Client: A tryptophan sits on one strand of this site, offering a binder both a broad ring and backbone to pair with. The target is bacterial bS16, a protein of the small ribosomal subunit.

Target sequence: MATVIRLTRMGRKKKPFYRIVVTDSRKRRDGGWIESIGFYNPLANPVVVKFDAERLSYWKGVGAKMSERVEKLTK

Starting nanobody: QLQLVESGGGLVQAGGSLRLSCTASGSTYNMGWFRQGPGKEREFVAYIITRGGGPYYADSVKGRFTISRDNAKNTLYLQMNSLKSEDTAVYYCAADDAGNRSFGMVWGKGTRVTVSS

The predicted pose of the binder on its target:
Amino acid sequence: MATVIRLTRMGRKKKPFYRIVVTDSRKRRDGGWIESIGFYNPLANPVVVKFDAERLSYWKGVGAKMSERVEKLTK
Amino acid sequence: QLQLVESGGGLVQAGGSLRLSCTASGSTYNMGWFRQGPGKEREFVAYIITRGGGPYYADSVKGRFTISRDNAKNTLYLQMNSLKSEDTAVYYCAADDAGNRSFGMVWGKGTRVTVSS
């Protein structure tokens, strides 16, 4: 498995805001992310999930695995 | 290393307007604004996805603030209208560094906005 699509937290514990990112092997320069494709704001009412569906579909198509949280958010 | 420099903060009376700018020293991808009020946690304000539809706003600023970017100038803007005292905060620009891809966004030093009654 070379790639994973996951959340990374940008906000504080009590004020979370997340990036949806595609990441690769941690051996790459600077522990790199490959692509930042969207965000998740759990504090919005209603909750907001926004992502680039074309890029998500591409990465899924080439075998990237999604974390459980990303799978639920992007159904 | 990408640097973000915010400007445009200041003192303004309630109901007034300010426009914040954030100039990036290098290539950016997704960008946004966050703020930290006195005694509060840093919180989301607005965000732009490079390959997405429209901009996105926190509920507390929706309809009053407008985020935009000028890619030719590597500059992100936040137009703040109908300012309220609860908008008083240090406003931070955040951006993906397209040249050095880490998990975290790069953050600017912040610009202070004070809304007086």
């Amino acid at each position: 498995m070379a790639t994973v699509i996951r959340l990374t937290r940008m906000g504080r514990k009590k004020k979370p805001f997340y990036r949806i990112v595609v990441t690769d092997s941690r051996k790459r320069r600077d522990g790199g992310w490959i692509e930042s494709i969207g965000f998740y704001n759990p504090l919005a009412n209603p909750v907001v999930v926004k992502f680039d569906a074309e890029r998500l579909s591409y990465w899924k198509g080439v075998g990237a695995k999604m974390s459980e949280r990303v799978e639920k958010l992007t159904k | 290393q990408l640097q973000l420099v915010e400007s445009g903060g200041g003192l303004v009376q309630a109901g007034g307007s300010l426009r914040l700018s954030c100039t990036a020293s290098g290539s950016t991808y997704n960008m946004g604004w966050f703020r930290q009020g006195p005694g509060k946690e840093r919180e989301f304000v607005a965000y732009i996805i490079t390959r997405g539809g429209g901009p996105y706003y926190a509920d507390s600023v929706k309809g009053r603030f407008t985020i935009s970017r000028d890619n030719a100038k590597n500059t992100l803007y936040l137009q703040m209208n109908s300012l309220k005292s609860e908008d008083t905060a240090v406003y931070y620009c955040a951006a993906d560094d397209a040249g050095n891809r880490s998990f975290g966004m790069v953050w600017g030093k912040g610009t202070r906005v004070t809304v007086s009654s």

Consultant: That is target Trp33. The site also presents Met10, Phe17 and Phe39, all hydrophobic, along with charged Arg19 and polar Ser36. Every structure and outcome here reflects a model's prediction, with nothing measured in a lab.

Client: The first trial puts Ser102→Asp and Met105→Glu into the nanobody. Does predicted binding drop?

Consultant: No, it climbs, and both mutations carry forward. Ser102 has no stable partner, whereas Asp102 forms a salt bridge with target Lys27. Glu105 keeps methionine's contact with target Met10 and turns simple packing on target Arg19 into a salt bridge. Matching these positive charges probably helps, though neither mutation can take the credit alone.

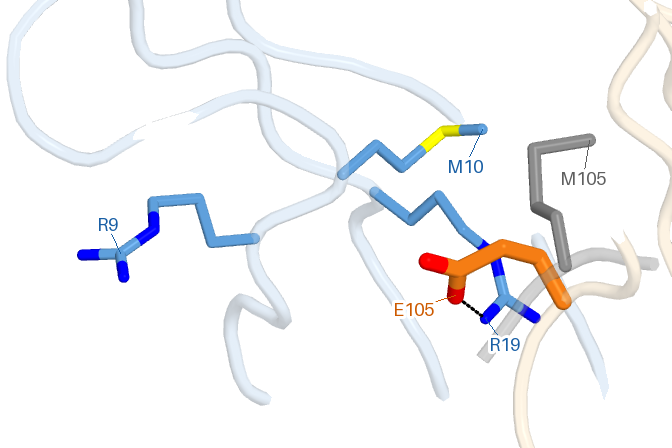
Met105→Glu, with the old side chain gray, the new one orange, and target Arg9, Met10 and Arg19 blue. Only one of the repeated predictions is pictured each time, with dashes for its possible hydrogen bonds; the discussion ignores those that don't recur across predictions.

Client: How would Arg51→Lys with Asp102→Tyr change the interaction?

Consultant: It would weaken it greatly, by prediction. Arg51 pairs with target Asp52 and Glu54, and Asp102 with target Lys27. Lysine keeps the charge with less reach, while tyrosine gives up the acid. The variant has no reliable placement, so either could be responsible.

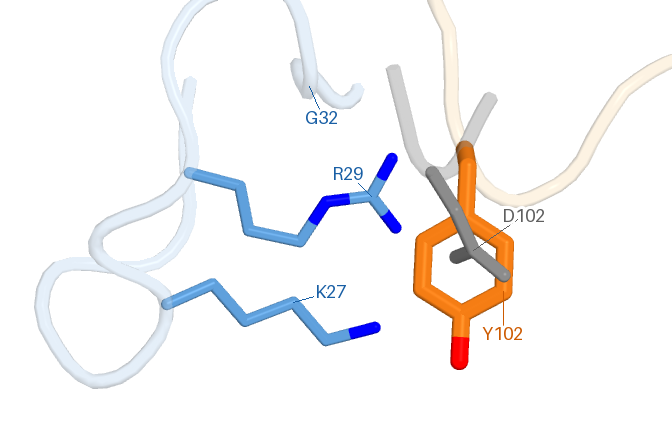
Asp102→Tyr, with target Lys27, Arg29 and Gly32.

Client: Is the Tyr47→Ile variant predicted to bind less or more avidly than the running best?

Consultant: Far less avidly. Tyr47 lies against target Met10, Phe17 and Phe39, and with isoleucine no convincing complex emerges. A smaller, branched side chain presumably cannot span that hydrophobic patch as the ring does.

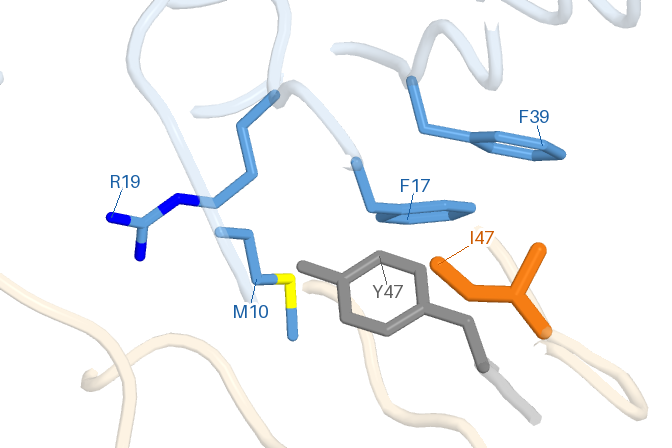
Tyr47→Ile, with target Met10, Phe17, Arg19 and Phe39.

Client: Judge Arg101→Phe: does modelled binding drop?

Consultant: Yes, sharply. Arg101 rests on target Trp33, pairs with its backbone and hydrogen-bonds to the backbone of target Ile34. Phenylalanine lacks arginine's flexibility and polar tip, which may matter along this strand, but its own contacts are too uncertain to read.

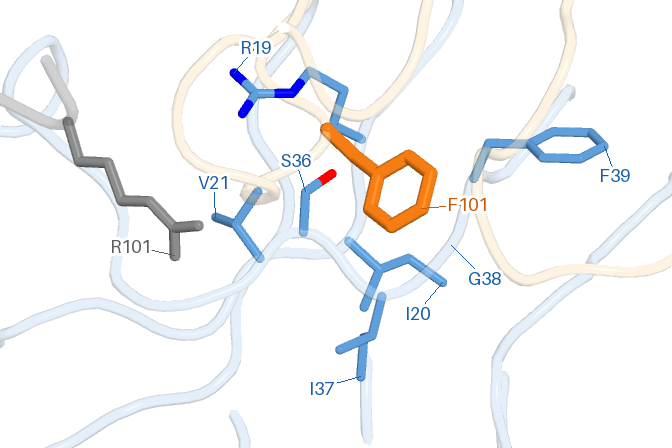
Arg101→Phe laid onto the earlier design's pose, with target residues including Arg19, Val21, Ser36 and Phe39.

Client: What would Asp96→Thr with Arg101→Ser do to the interaction?

Consultant: It is predicted to weaken it severely. Asp96 forms a salt bridge with target Arg19, hydrogen-bonds to target Ser36 and touches target Trp33. Threonine cannot supply that charge, and serine has little of Arg101's packing surface. With no dependable pose, the two effects cannot be separated.

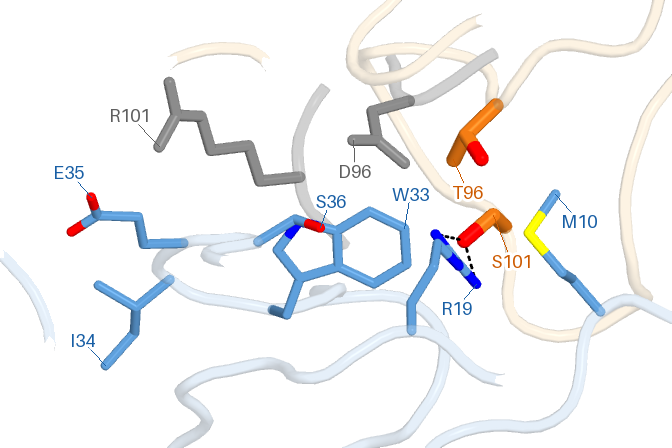
Asp96→Thr and Arg101→Ser, with target residues including Arg19, Trp33, Ile34 and Ser36.

Client: With Asn30→Tyr and Asp97→Met, should I expect less or more avid binding?

Consultant: Expect much less. Asn30 hydrogen-bonds to target Ser36, while Asp97 only grazes target Trp33. A bulky ring may not fit where the small amide sits, but the variant finds no clear docking, and the methionine could contribute too.

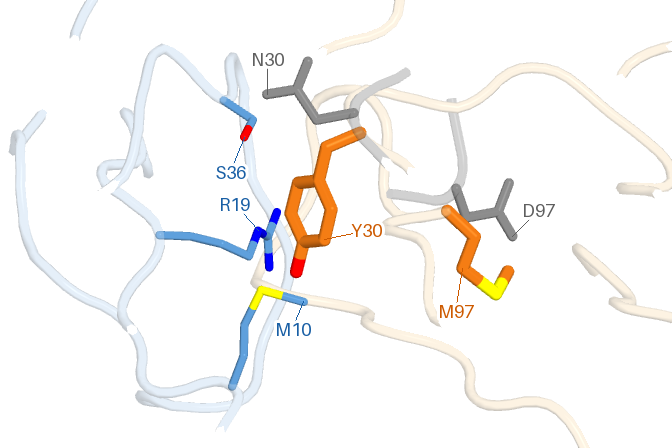
Asn30→Tyr and Asp97→Met laid onto the earlier design's pose, with target Met10, Arg19 and Ser36.

Client: Does predicted binding fall with Tyr29→Gly and Phe103→Arg?

Consultant: Yes, it falls. Tyr29 leans on target Trp33 and Ser36, and glycine keeps neither contact. Arg103, like the phenylalanine, makes a backbone hydrogen bond with Trp33, and it also packs there. Losing the tyrosine ring is the more visible cost, though this trial does not isolate it.

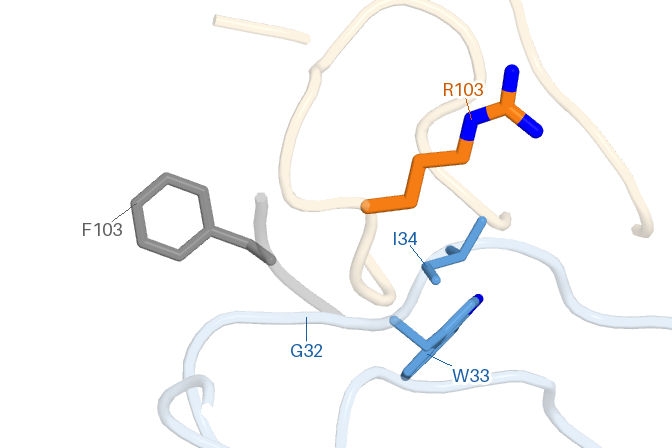
Phe103→Arg, with the old binder laid onto the new pose beside target Gly32, Trp33 and Ile34.

Client: How would Asn30→Leu and Tyr56→Met affect the interaction?

Consultant: They would weaken it greatly in the model. Leucine cannot reproduce Asn30's side-chain hydrogen bond to target Ser36, and methionine replaces a ring resting on target Phe39. Both are plausible costs, but the variant's position is unresolved.

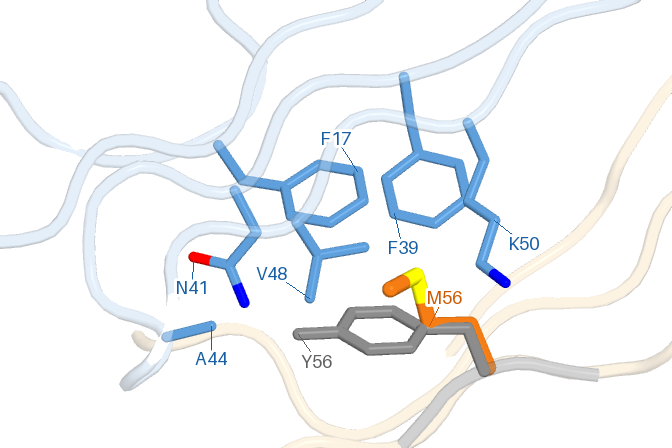
Tyr56→Met laid onto the earlier design's pose, with target residues including Phe17, Phe39, Asn41 and Val48.

Client: Does the Ile49→Met variant bind less or more avidly than the running best?

Consultant: More avidly, by prediction, so it becomes the running best. Methionine covers target Gly38 and Phe39 just as isoleucine does. Elsewhere, binder Arg42 gains packing on target Arg12, binder Gly104 pairs backbones with target Gly31, and binder Glu41 leaves target Lys14. An unbranched chain may settle more easily against the strand, but the unchanged local partners do not explain the gain.

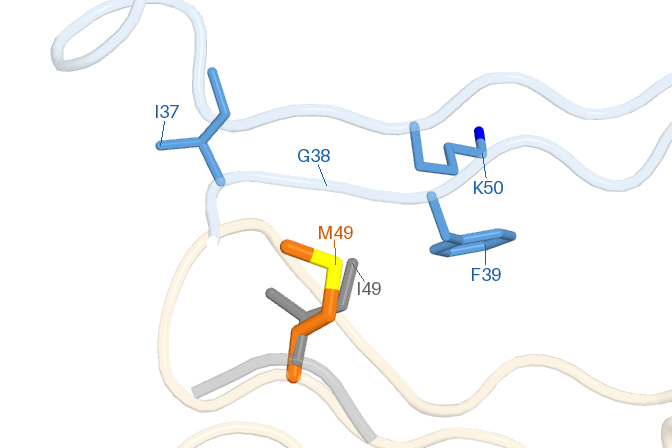
Ile49→Met, with target Ile37, Gly38, Phe39 and Lys50.

Client: Judge Tyr29→His with Arg101→Ile: does computed binding drop?

Consultant: Yes, steeply. His29 does not maintain tyrosine's contacts with target Trp33 and Ser36. Ile101 touches target Arg28 instead of bonding to target Trp33 and Ile34. Binder Tyr47 also loses target Met10, although binder Glu105 gains packing on target Arg19. The hold along the Trp33 strand appears to loosen in both places.

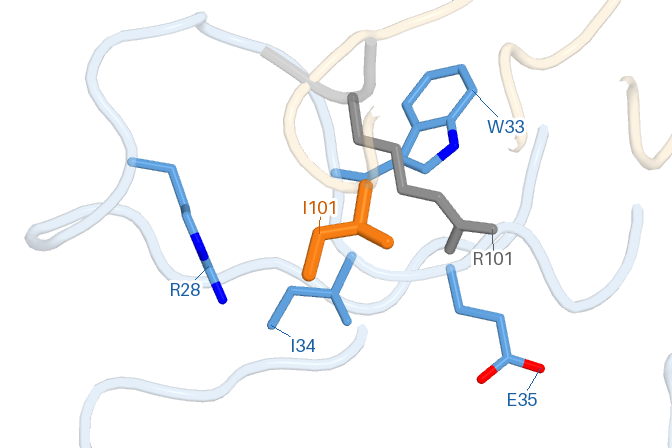
Arg101→Ile, with target Arg28, Trp33, Ile34 and Glu35.

Client: How would Asp102→Leu and Gly104→Tyr change the interaction?

Consultant: They are predicted to strengthen it, and both carry forward. Position 102 trades its salt bridge with target Lys27 and backbone bond with target Gly32 for packing across target Gly32, Trp33 and Ile34. Position 104 exchanges its backbone bond with target Gly31 for a ring lying over both glycines.

Binder Phe103 now packs and pairs backbones with Trp33, as binder Arg101 gives up those contacts. Binder Tyr56 reaches target Phe17, while binder Asp96 loses its bond to target Ser36. Glycines leave the backbone accessible, and covering that surface seems to outweigh the lost polar bonds.

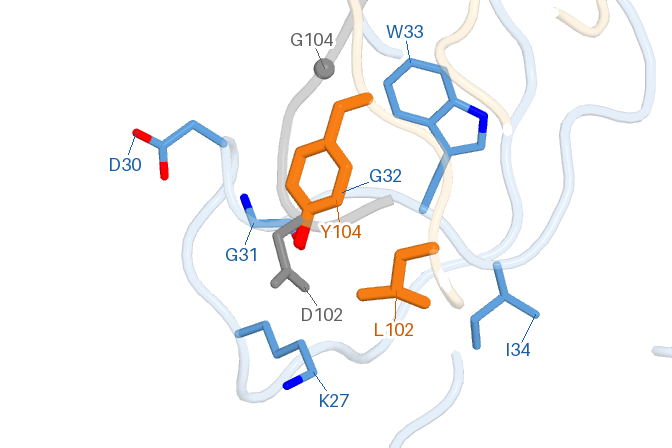
Asp102→Leu and Gly104→Tyr, with the old binder laid onto the new pose beside target Lys27 and Asp30 through Ile34.

Client: Is Tyr104→Arg expected to bind less or more avidly than this running best?

Consultant: Less avidly. Where tyrosine lies against target Gly31 and Gly32, arginine only brushes the stretch from target Asp30 to Trp33, forming no salt bridge. Binder Phe103 also loses target Ile34 and Glu35. A flat ring probably suits this loop better than a flexible, charged chain.

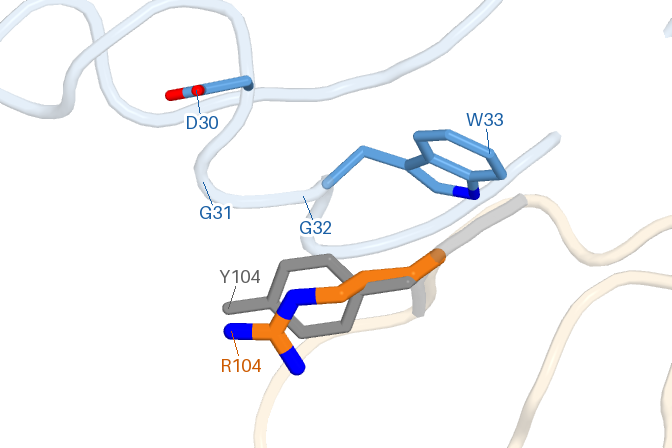
Tyr104→Arg, with target Asp30, Gly31, Gly32 and Trp33.

Client: Take Tyr56→Phe with Phe103→Ser. Does predicted binding drop?

Consultant: Yes, a long way. Tyr56 touches target Phe17, Phe39 and Val48 and hydrogen-bonds to target Asn41. Phe56, lacking the hydroxyl, meets only target Phe39 and Lys50. Ser103 keeps its contacts with target Trp33 but misses Ile34 and Glu35 beside it. Binder Tyr47 also loses Phe39, and binder Glu41 loses target Lys15. Either mutation could drive the decline.

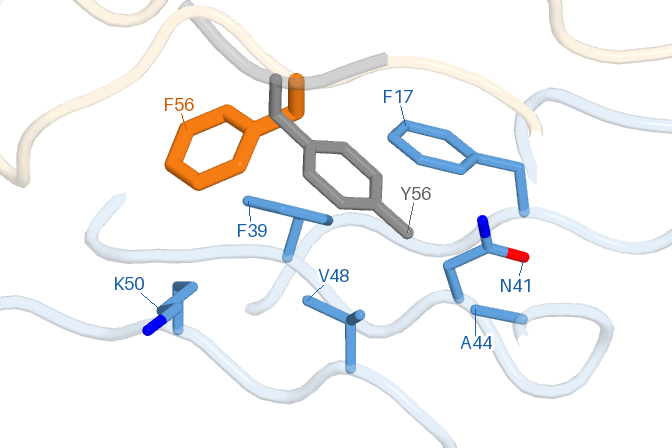
Tyr56→Phe, with target residues including Phe17, Phe39, Asn41 and Lys50.

Client: What would Arg51→Pro with Asp96→Gln do?

Consultant: It would greatly weaken the modelled interaction. The mutations remove the charges behind Arg51's salt bridge to target Asp52 and Asp96's to target Arg19, and proline may also distort its loop. No trustworthy pose shows which matters more.

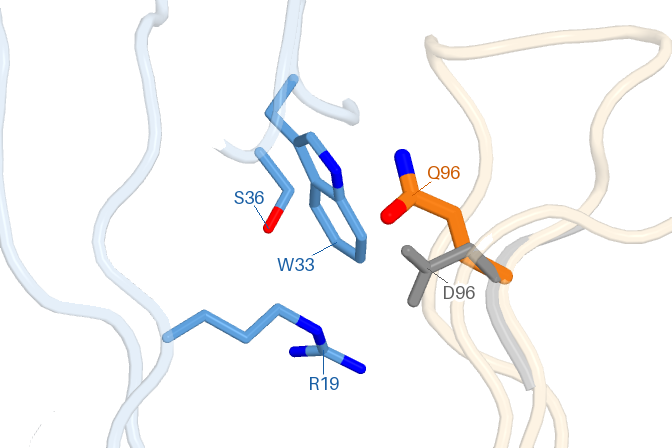
Asp96→Gln laid onto the earlier design's pose, with target Arg19, Trp33 and Ser36.

Client: Would a variant with Tyr56→Thr and Glu105→Val bind less or more avidly?

Consultant: Far less avidly, the prediction says. Of tyrosine's partners, Thr56 retains only target Phe39. Val105 touches target Met10, Arg19 and Trp33 but cannot form glutamate's salt bridge to Arg19. Among other shifts, binder Leu102 loses target Gly32 and Trp33, while binder Phe44 gains target Asn41. Reduced coverage and lost charge may both count.

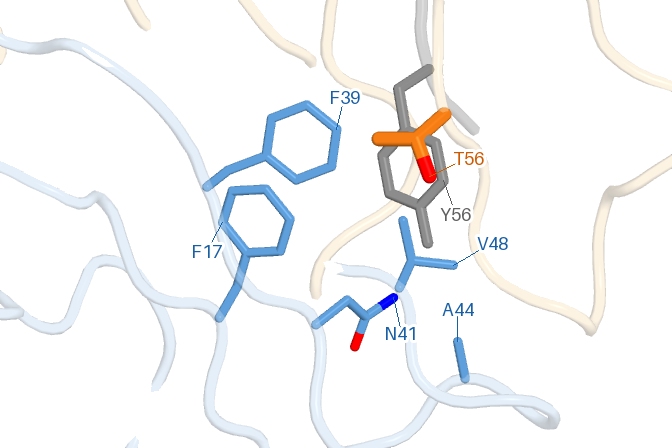
Tyr56→Thr, with target Phe17, Phe39, Asn41, Ala44 and Val48.

Client: Judge Asn30→His with Tyr47→Val: does computed binding fall?

Consultant: Yes, heavily. His30 still hydrogen-bonds to target Ser36, at its backbone, and packs there. Val47 keeps target Phe39 but loses target Met10 and Phe17, and binder Arg42, Met49 and Tyr56 also shed contacts. This echoes Tyr47→Ile and suggests the ring matters, without clearing the histidine.

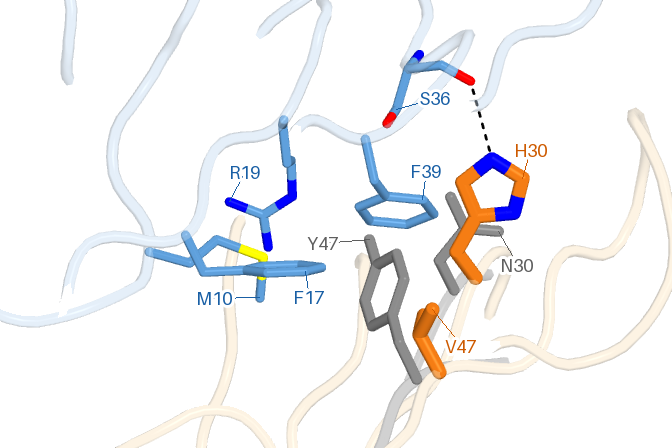
Tyr47→Val and Asn30→His, with target Met10, Phe17, Arg19, Ser36 and Phe39.

Client: How would Met49→Ser and Glu105→Trp change the interaction?

Consultant: They would be expected to weaken it greatly. Serine offers little of methionine's surface to target Gly38 and Phe39, and tryptophan puts neutral bulk where glutamate pairs with target Arg19. That is inference from the old contacts, since the variant cannot be placed with confidence.

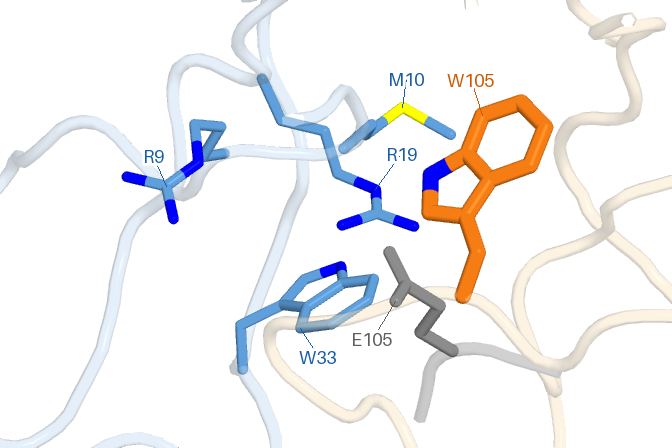
Glu105→Trp laid onto the earlier design's pose, with target Arg9, Met10, Arg19 and Trp33.

Client: Which design comes out best overall?

Consultant: The one carrying Ile49→Met, Ser102→Leu (by way of aspartate), Gly104→Tyr and Met105→Glu. It is predicted to bind far better than the start, with a confidently modelled interface.

Final sequence: QLQLVESGGGLVQAGGSLRLSCTASGSTYNMGWFRQGPGKEREFVAYIMTRGGGPYYADSVKGRFTISRDNAKNTLYLQMNSLKSEDTAVYYCAADDAGNRLFYEVWGKGTRVTVSS

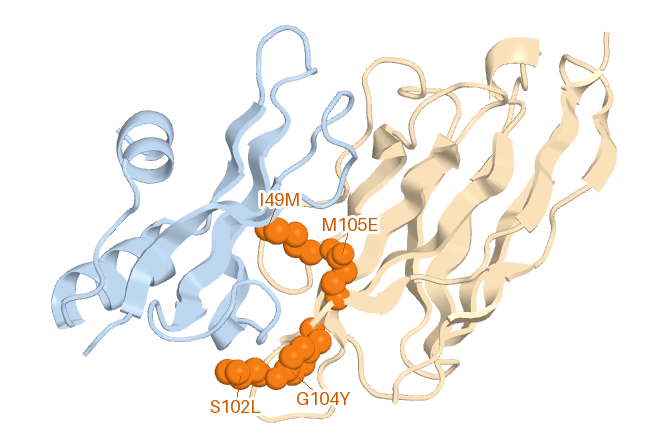
The whole final complex, with the target pale blue, the binder pale orange, and side chains that differ from the start as orange spheres.

Client: So what does this target want from a binder?

Consultant: The predictions favor aromatic cover for the target's Met10, Phe17 and Phe39 patch. Binder Tyr47 has the most direct evidence, supported by Phe34, Phe44 and Tyr56, which also hydrogen-bonds to target Asn41. At binder position 49, methionine is preferred to isoleucine.

Around target Trp33 and the neighboring glycines, they favor broad packing from binder Leu102, Phe103 and Tyr104, plus backbone pairing with the strand. They also favor acids at binder positions 96 and 105 facing target Arg19, binder Arg51 facing target Asp52, and the small polar binder Asn30 at target Ser36, though those preferences rest on paired mutations.

They disfavor shrinking the binder's interface rings, neutralizing the acids at target Arg19, or putting arginine at binder position 104. Every variant replacing binder Tyr29 or Arg101 also fares worse, although neither keeps a steady contact in the final design. And a salt bridge is not always worth keeping: the one to target Lys27 gives way to wider packing in the best predicted design.